# Designing a minibinder against an Arm DNA-binding domain-containing protein

The target was an Arm DNA-binding domain-containing protein from Bacteroidales.

Target sequence: MKSTFRILFLARWELQKENGQVPLCVRITIDGERVKFSLKSEVSGKIWDPKSGRAKGQTKEALQLNRYLDSIKGQMITHYHRLCEANEVVTATMVRDAFLGTDVKNNTSLLCSRNSTTGKKNLSALTWPSLHSTNMT

Starting minibinder: DMFDLVMNEFGGDYDQAIDFLSQRAQGQPPHIRKIFRKIGAYIFENKDPEIERELIKIAIATLMGDPDAERRLREIEAKVKALQ

Predicted structure:
Amino acid sequence: MKSTFRILFLARWELQKENGQVPLCVRITIDGERVKFSLKSEVSGKIWDPKSGRAKGQTKEALQLNRYLDSIKGQMITHYHRLCEANEVVTATMVRDAFLGTDVKNNTSLLCSRNSTTGKKNLSALTWPSLHSTNMT
Amino acid sequence: DMFDLVMNEFGGDYDQAIDFLSQRAQGQPPHIRKIFRKIGAYIFENKDPEIERELIKIAIATLMGDPDAERRLREIEAKVKALQ
Repeated sequence: MKSTFRILFLARWELQKENGQVPLCVRITIDGERVKFSLKSEVSGKIWDPKSGRAKGQTKEALQLNRYLDSIKGQMITHYHRLCEANEVVTATMVRDAFLGTDVKNNTSLLCSRNSTTGKKNLSALTWPSLHSTNMT
Repeated sequence: DMFDLVMNEFGGDYDQAIDFLSQRAQGQPPHIRKIFRKIGAYIFENKDPEIERELIKIAIATLMGDPDAERRLREIEAKVKALQ
């Protein structure tokens, strides 16, 4: 029987920018252990749907963001399953570290944060969010 | 009870609840938005369910115009400091 594994996308409204964009973060929960960390993506506060953890609507902006979020979720699920095959116990922290380490195989500074929310460094090799140009699709 | 309605909507998830409430606070006067920025920051870092419960109640009271909301927030801030 597998452990519980949940992924939730959240908006950081306290960090909302002057242009109305709200930075996104992700929460990973495994067996009650939770970690939250920032993504490199943003969303218009007007289209964010807290209940679904997705952007609302069929605009190119919404569809592009939601495809990025699906990609992130898929990557985390893949890391979770791989870790479960190699370890007797898998924590939310392990999944976070595996996800963040995918971009930075030999970067030792990635894990020096005391908070689990600062893992955005050296993520350029992963599928980048296209939110910077979200008017596509 | 508004707290019960909000929490029932999100299955008891405090992170989703504050996400929703903070979205509803957009467009409010600066002092209201300041309260929500403080509450959001606390909930992001805090893992104490009793504190999270009270912060959600304060957020709802703020949107409903409760003049006592900022005082209640200061009381929670003092409790958090005392637990450190």

Nothing was tested at the bench: all structures and effects on binding are a model's predictions.

## Around target W13 and P50

Round 1 made the binder swaps F20M+S22D. F20 had rested against target P50, and S22 against target W13. The design came out far behind the start in the prediction. Both new residues kept those partners, so the contacts alone do not explain the drop.

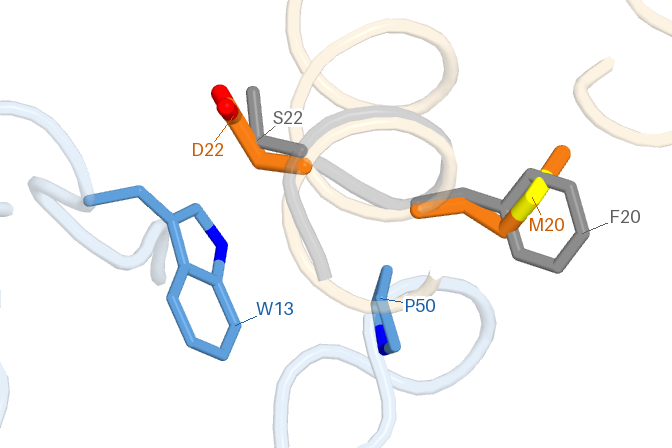
Binder swaps F20M+S22D beside target W13 and P50, with old side chains gray, new ones orange and target residues blue. Throughout, dashed lines are the polar contacts of just the one model drawn; a bond that most other predictions lack is treated as absent in the text.

Round 2 tried D19G+R37L. Binder D19 had hydrogen-bonded to target W13, W48 and the A11 backbone, while R37 lay against target E14. In silico, the design was level with the start and was not kept. L37 still met E14, but G19 only grazed W13. The pose shifted, and a new hydrogen bond from binder Q26 to the W13 backbone may have offset some of the lost contacts.

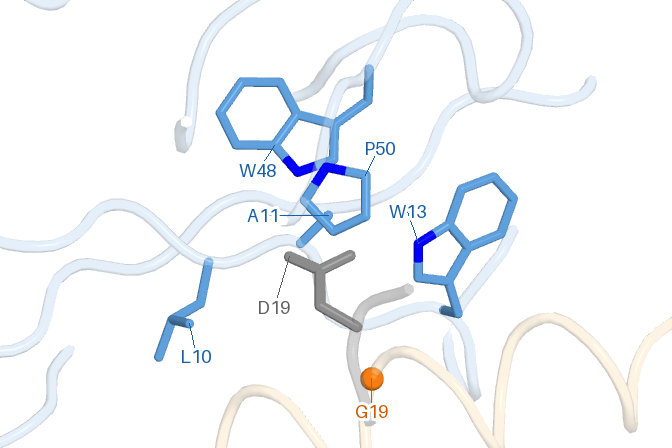
Binder swap D19G with target A11, W13, W48 and P50.

Round 3 combined D19I+G40R+F44W. Besides D19's hydrogen bonds, this involved G40, which brushed target E14, and F44, which lay against target R12, C25 and K36. The design was expected to be a much weaker binder. No reliable pose emerged. Isoleucine lacks aspartate's hydrogen-bonding side chain and arginine needs far more room than glycine, but no single swap could be blamed.

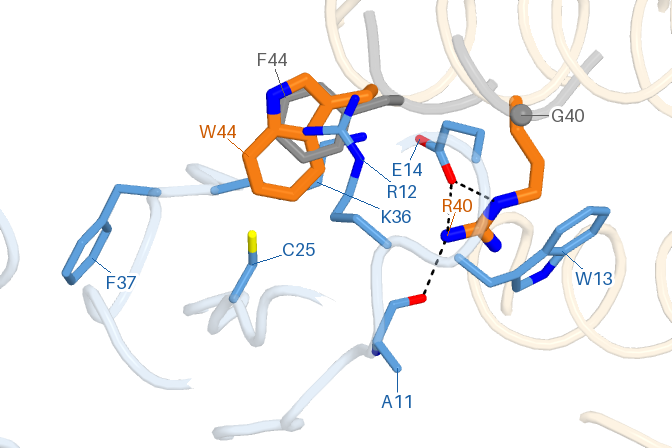
Binder swaps G40R+F44W near target R12, E14, C25, K36 and F37.

In round 4, F20L+Q23A changed both F20, on target P50, and Q23, which touched target W13 and P50 and hydrogen-bonded to the target backbone at G45 and W48. The pair underperformed the start in silico. L20 hardly reached P50, and A23 kept only W13. The smaller side chains probably left this patch less well covered, and alanine could not supply glutamine's hydrogen bonds.

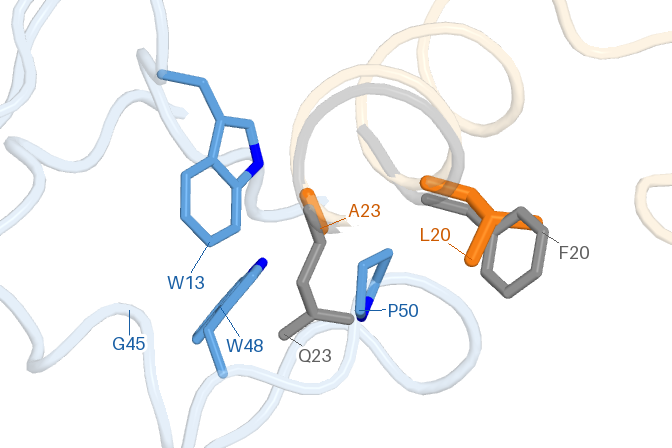
Binder swaps F20L+Q23A with target W13, G45, W48 and P50.

Round 5 introduced Q16A+F20R+S22N. Binder Q16 had touched target L8 and hydrogen-bonded to the backbone of target P50 and K51; F20 and S22 met P50 and W13. These swaps were predicted to destabilize the complex severely. The model could not place the binder with confidence, perhaps because Q16's hydrogen bonds and F20's ring were removed together.

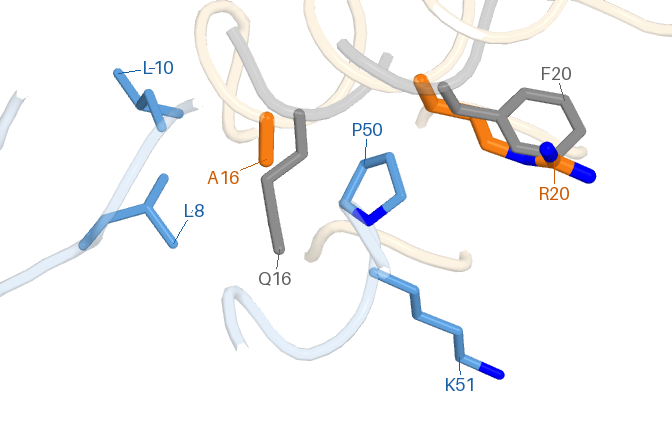
Binder swaps Q16A+F20R near target L8, P50 and K51.

Round 6 put hydrophobic residues at two of those sites, Q16L+S22V, where the originals had met target L8, P50, K51 and W13. The result fell far behind in the prediction. L16 still touched L8 and V22 touched W13, but position 16's hydrogen bonds were gone. The pose moved, and binder D19 lost bonds to target A11, W13 and W48. The polar links had likely helped hold helix 2 in register.

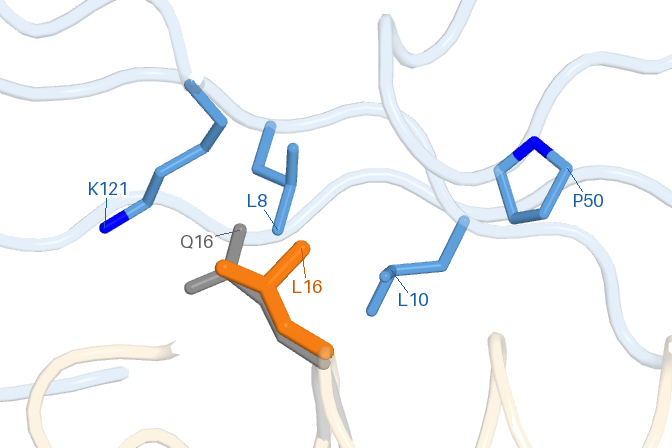
Binder swap Q16L near target L8, L10 and P50, with the old binder overlaid on the new pose.

## Around target K36

Round 7 tested D15E+Q26K. Binder D15 had touched target L10 and formed salt bridges with target R27 and K36; Q26 leaned on target W13. This design was expected to be a far weaker binder and had no dependable pose. Glutamate keeps the negative charge, so its extra length may have been a poor fit, though the new lysine could also have been responsible.

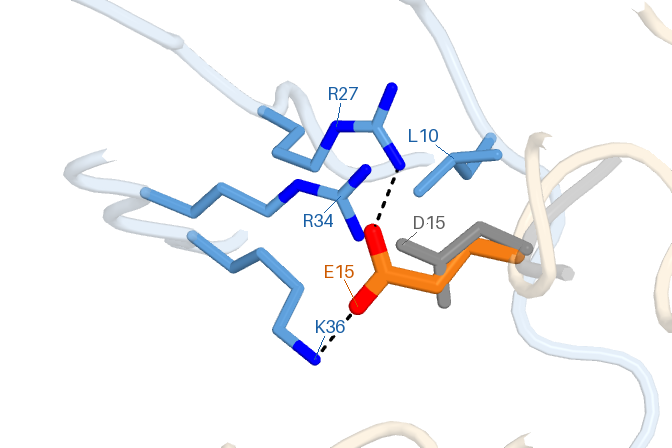
Binder swap D15E with target L10, R27 and K36.

Round 8 made I43Q+F44W in helix 3. Both old residues had hydrogen-bonded through their backbones to target K36, and F44's ring met target R12, C25 and K36. The design outperformed the start in silico and became the running best. Q43 kept its backbone bond. W44 lost its own, but retained the ring contacts and also reached target F37. The larger indole plausibly covered this surface better, although Q43 may share the credit. F44W had also been in round 3, which pointed suspicion at the other swaps there.

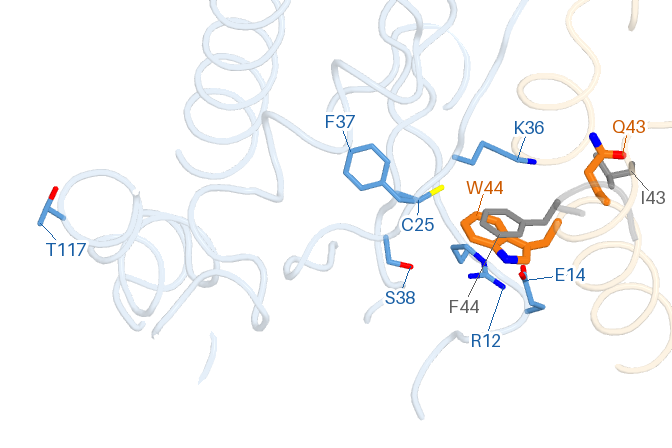
Binder swaps I43Q+F44W with target R12, C25, K36 and F37.

## Target W13 and E14, and the binder's helix 4

Round 9 added S22L+G40A+P49D to the running best. S22 had touched target W13, G40 skimmed target E14, and P49 had no lasting target contact. The prediction put this design far behind. L22 stayed on W13, A40 settled against E14, and D49 formed a salt bridge with target R34. However, the pose shifted, breaking hydrogen bonds from binder D19 and Q23 to the target backbone at A11 and G45. Those losses may have outweighed the new bridge.

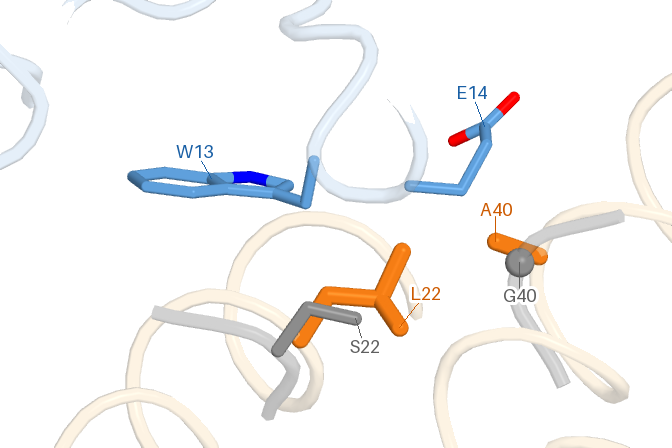
Binder swaps S22L+G40A beside target W13 and E14.

Round 10 used only S22L+G40A, at the same W13 and E14 contacts. It too underperformed the running best by a wide margin in silico. The new residues met the same partners, but binder D19 lost its backbone hydrogen bond to target W13. P49D was therefore not needed for the decline. Since every design enlarging S22 had fared badly, crowding beside W13 was a reasonable guess.

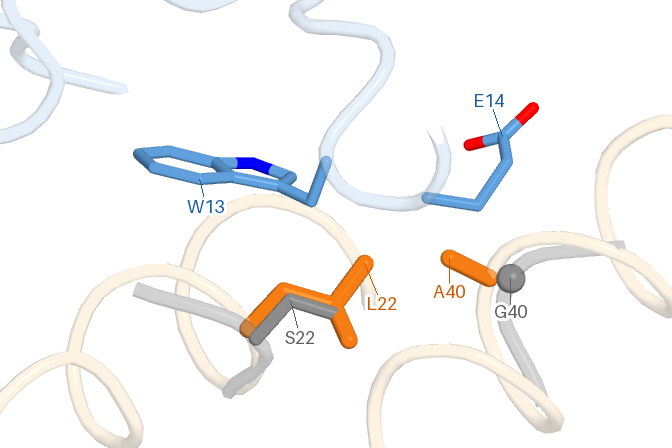
Binder swaps S22L+G40A with target W13 and E14.

Round 11 tried P49D+E50R, at helix 4 positions lacking persistent target contacts. Predicted binding was essentially unchanged, and the running best stood. Neither new residue engaged the target steadily, so the R34 bridge did not recur. The pose shifted and binder Q26 touched target W13 and Q16, with no net benefit.

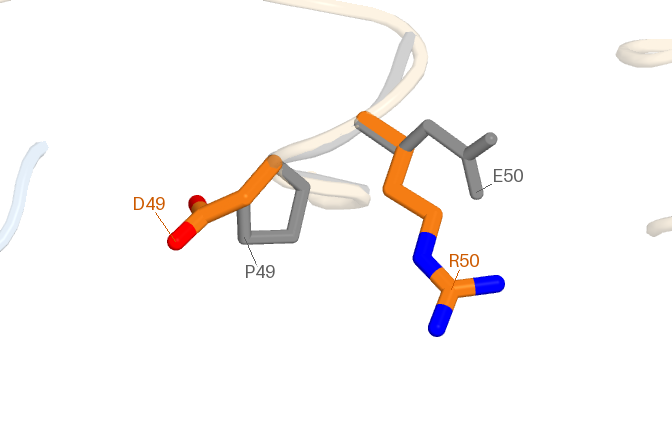
Binder swaps P49D+E50R, with the old binder overlaid on the new pose and no target residue near enough to draw.

Round 12 combined G40A+A59L+T62I. G40 had only brushed target E14, while A59 and T62 had no regular target partners. The design was expected to be a stronger binder and became the running best. A40 sat against E14, and binder Q26 gained contacts with target W13, Q16 and G45, though binder E52 lost a salt bridge to target R34. L59 and I62 stayed off the interface and may have firmed up the binder's fold. No swap was isolated, but A40's presence here made S22L the likelier cause of the drop in round 10.

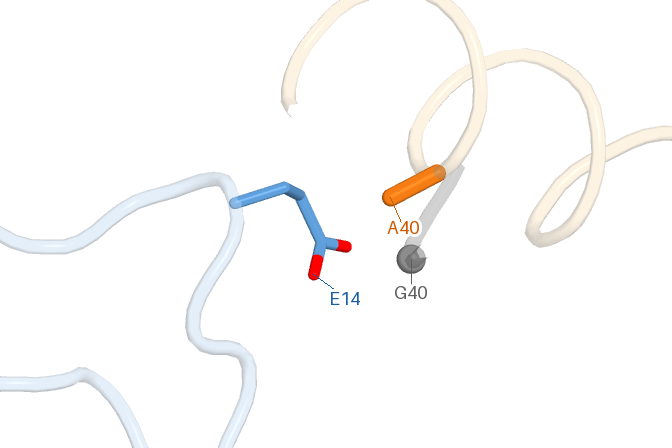
Binder swap G40A beside target E14.

Round 13 made R33L+F36I. R33 had no consistent target contact, and F36 just grazed target E14. The pair was predicted to stabilize the complex and was carried forward. Neither new residue held a target contact. Binder R37 gained a hydrogen bond to target Q16, while binder Q26 lost its links to target Q16 and G45. The benefit was probably indirect, perhaps through the seating of helix 3.

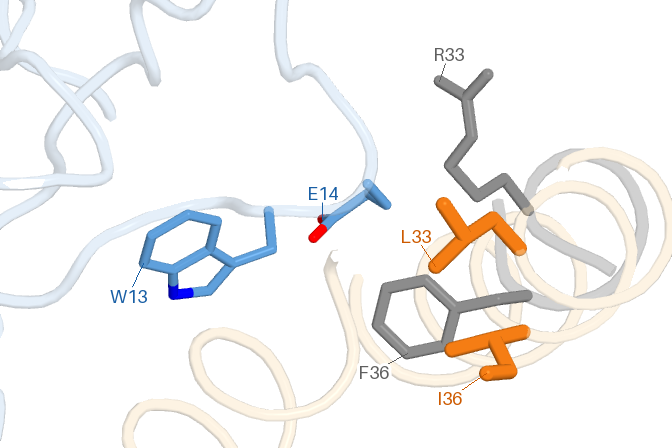
Binder swaps R33L+F36I near target W13 and E14.

## Along the binder's helix 2

Round 14 tried D19S+R37K+A40S. D19 had hydrogen-bonded to target A11, W13 and W48; R37 and A40 touched target E14, and R37 also bonded to target Q16. The design came out far behind the running best in the prediction. K37 and S40 kept E14, but the Q16 bond vanished and S19 made only glancing contacts. Losing those bonds may have mattered, yet round 2 had tolerated glycine at 19 in a shifted pose, so D19S alone need not explain the result.

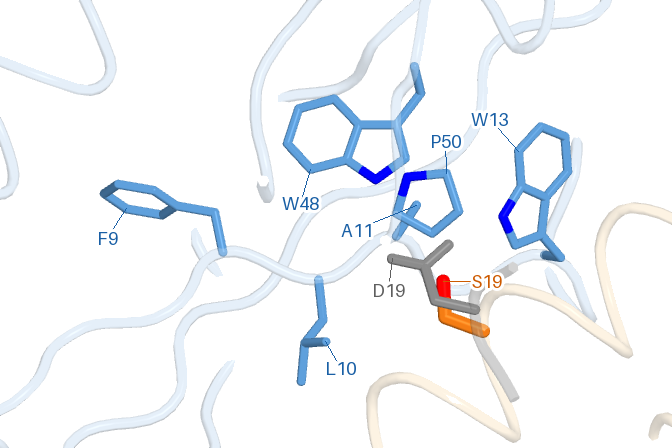
Binder swap D19S with target A11, W13, W48 and P50.

Round 15 made F20Q+Q23N+Q26G. The old residues had covered target P50 and W13, with Q23 bonding to the target backbone at G45 and W48. A much weaker binder was predicted. Q20 touched target P50 and K51, but N23 lost the backbone bonds, probably being too short, and G26 no longer held W13. Binder E9, F10 and Q16 also lost their links to K51.

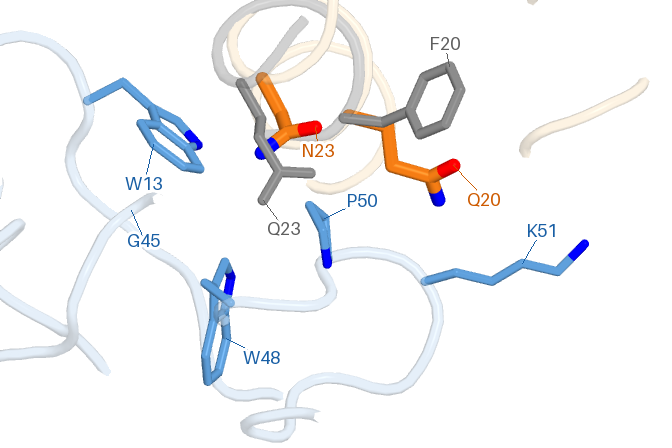
Binder swaps F20Q+Q23N with target W13, G45, W48, P50 and K51.

Round 16 tested D15Y+Q26T, replacing the salt bridge partner of target R27 and K36 and a contact with target W13. The swaps were predicted to destabilize the complex greatly, and no trustworthy pose was found. Like glutamate in round 7, tyrosine may have been too large for the site, and it also lacked the charge. Q26 changed both times, however, so the cause remained uncertain.

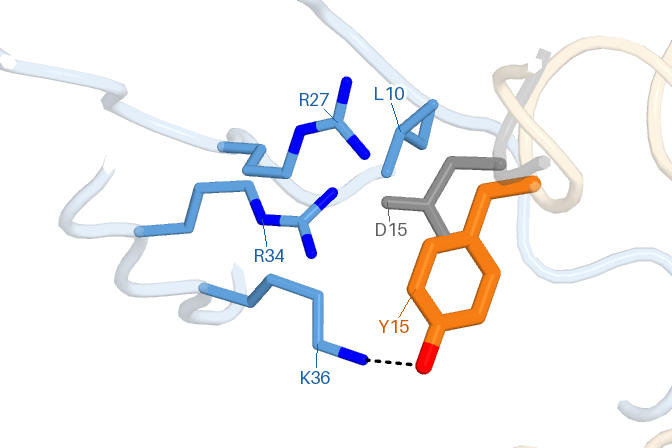
Binder swap D15Y with target L10, R27 and K36.

## What the target wants from a binder

The best design came from round 13 and carried R33L+F36I+G40A+I43Q+F44W+A59L+T62I. It came out far ahead of the start in the prediction, with a confidently modelled interface.

Final minibinder: DMFDLVMNEFGGDYDQAIDFLSQRAQGQPPHILKIIRKIAAYQWENKDPEIERELIKILIAILMGDPDAERRLREIEAKVKALQ

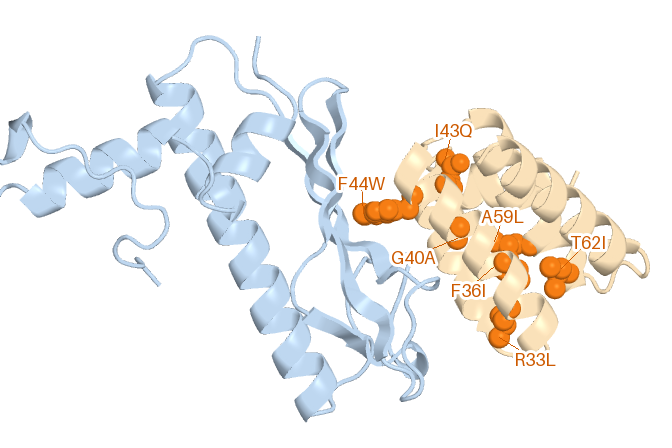
The final complex, with the target pale blue, the binder pale orange and side chains that differ from the start as orange spheres.

The predictions favor preserving the binder's helix 2, although its swaps were never tested singly. That means a short acid at 15 for target R27 and K36, glutamines at 16 and 23 for the target backbone, an aromatic ring at 20 against target P50, and a small serine at 22 beside target W13. Aspartate at 19 and glutamine at 26 complete the hold on W13. Binder E9 and F10 at target K51, and binder D13 at target R27, were never varied.

On helix 3, the favored combination has tryptophan at 44 against target R12, C25, K36 and F37, glutamine at 43, alanine at 40 against target E14, and arginine at 37 reaching target Q16. Aliphatic residues at 33, 36, 59 and 62 accompanied predicted gains without steady target contacts. The predictions argue against enlarging positions 15 or 22, replacing F20, or giving up the glutamines' hydrogen bonds to the target backbone.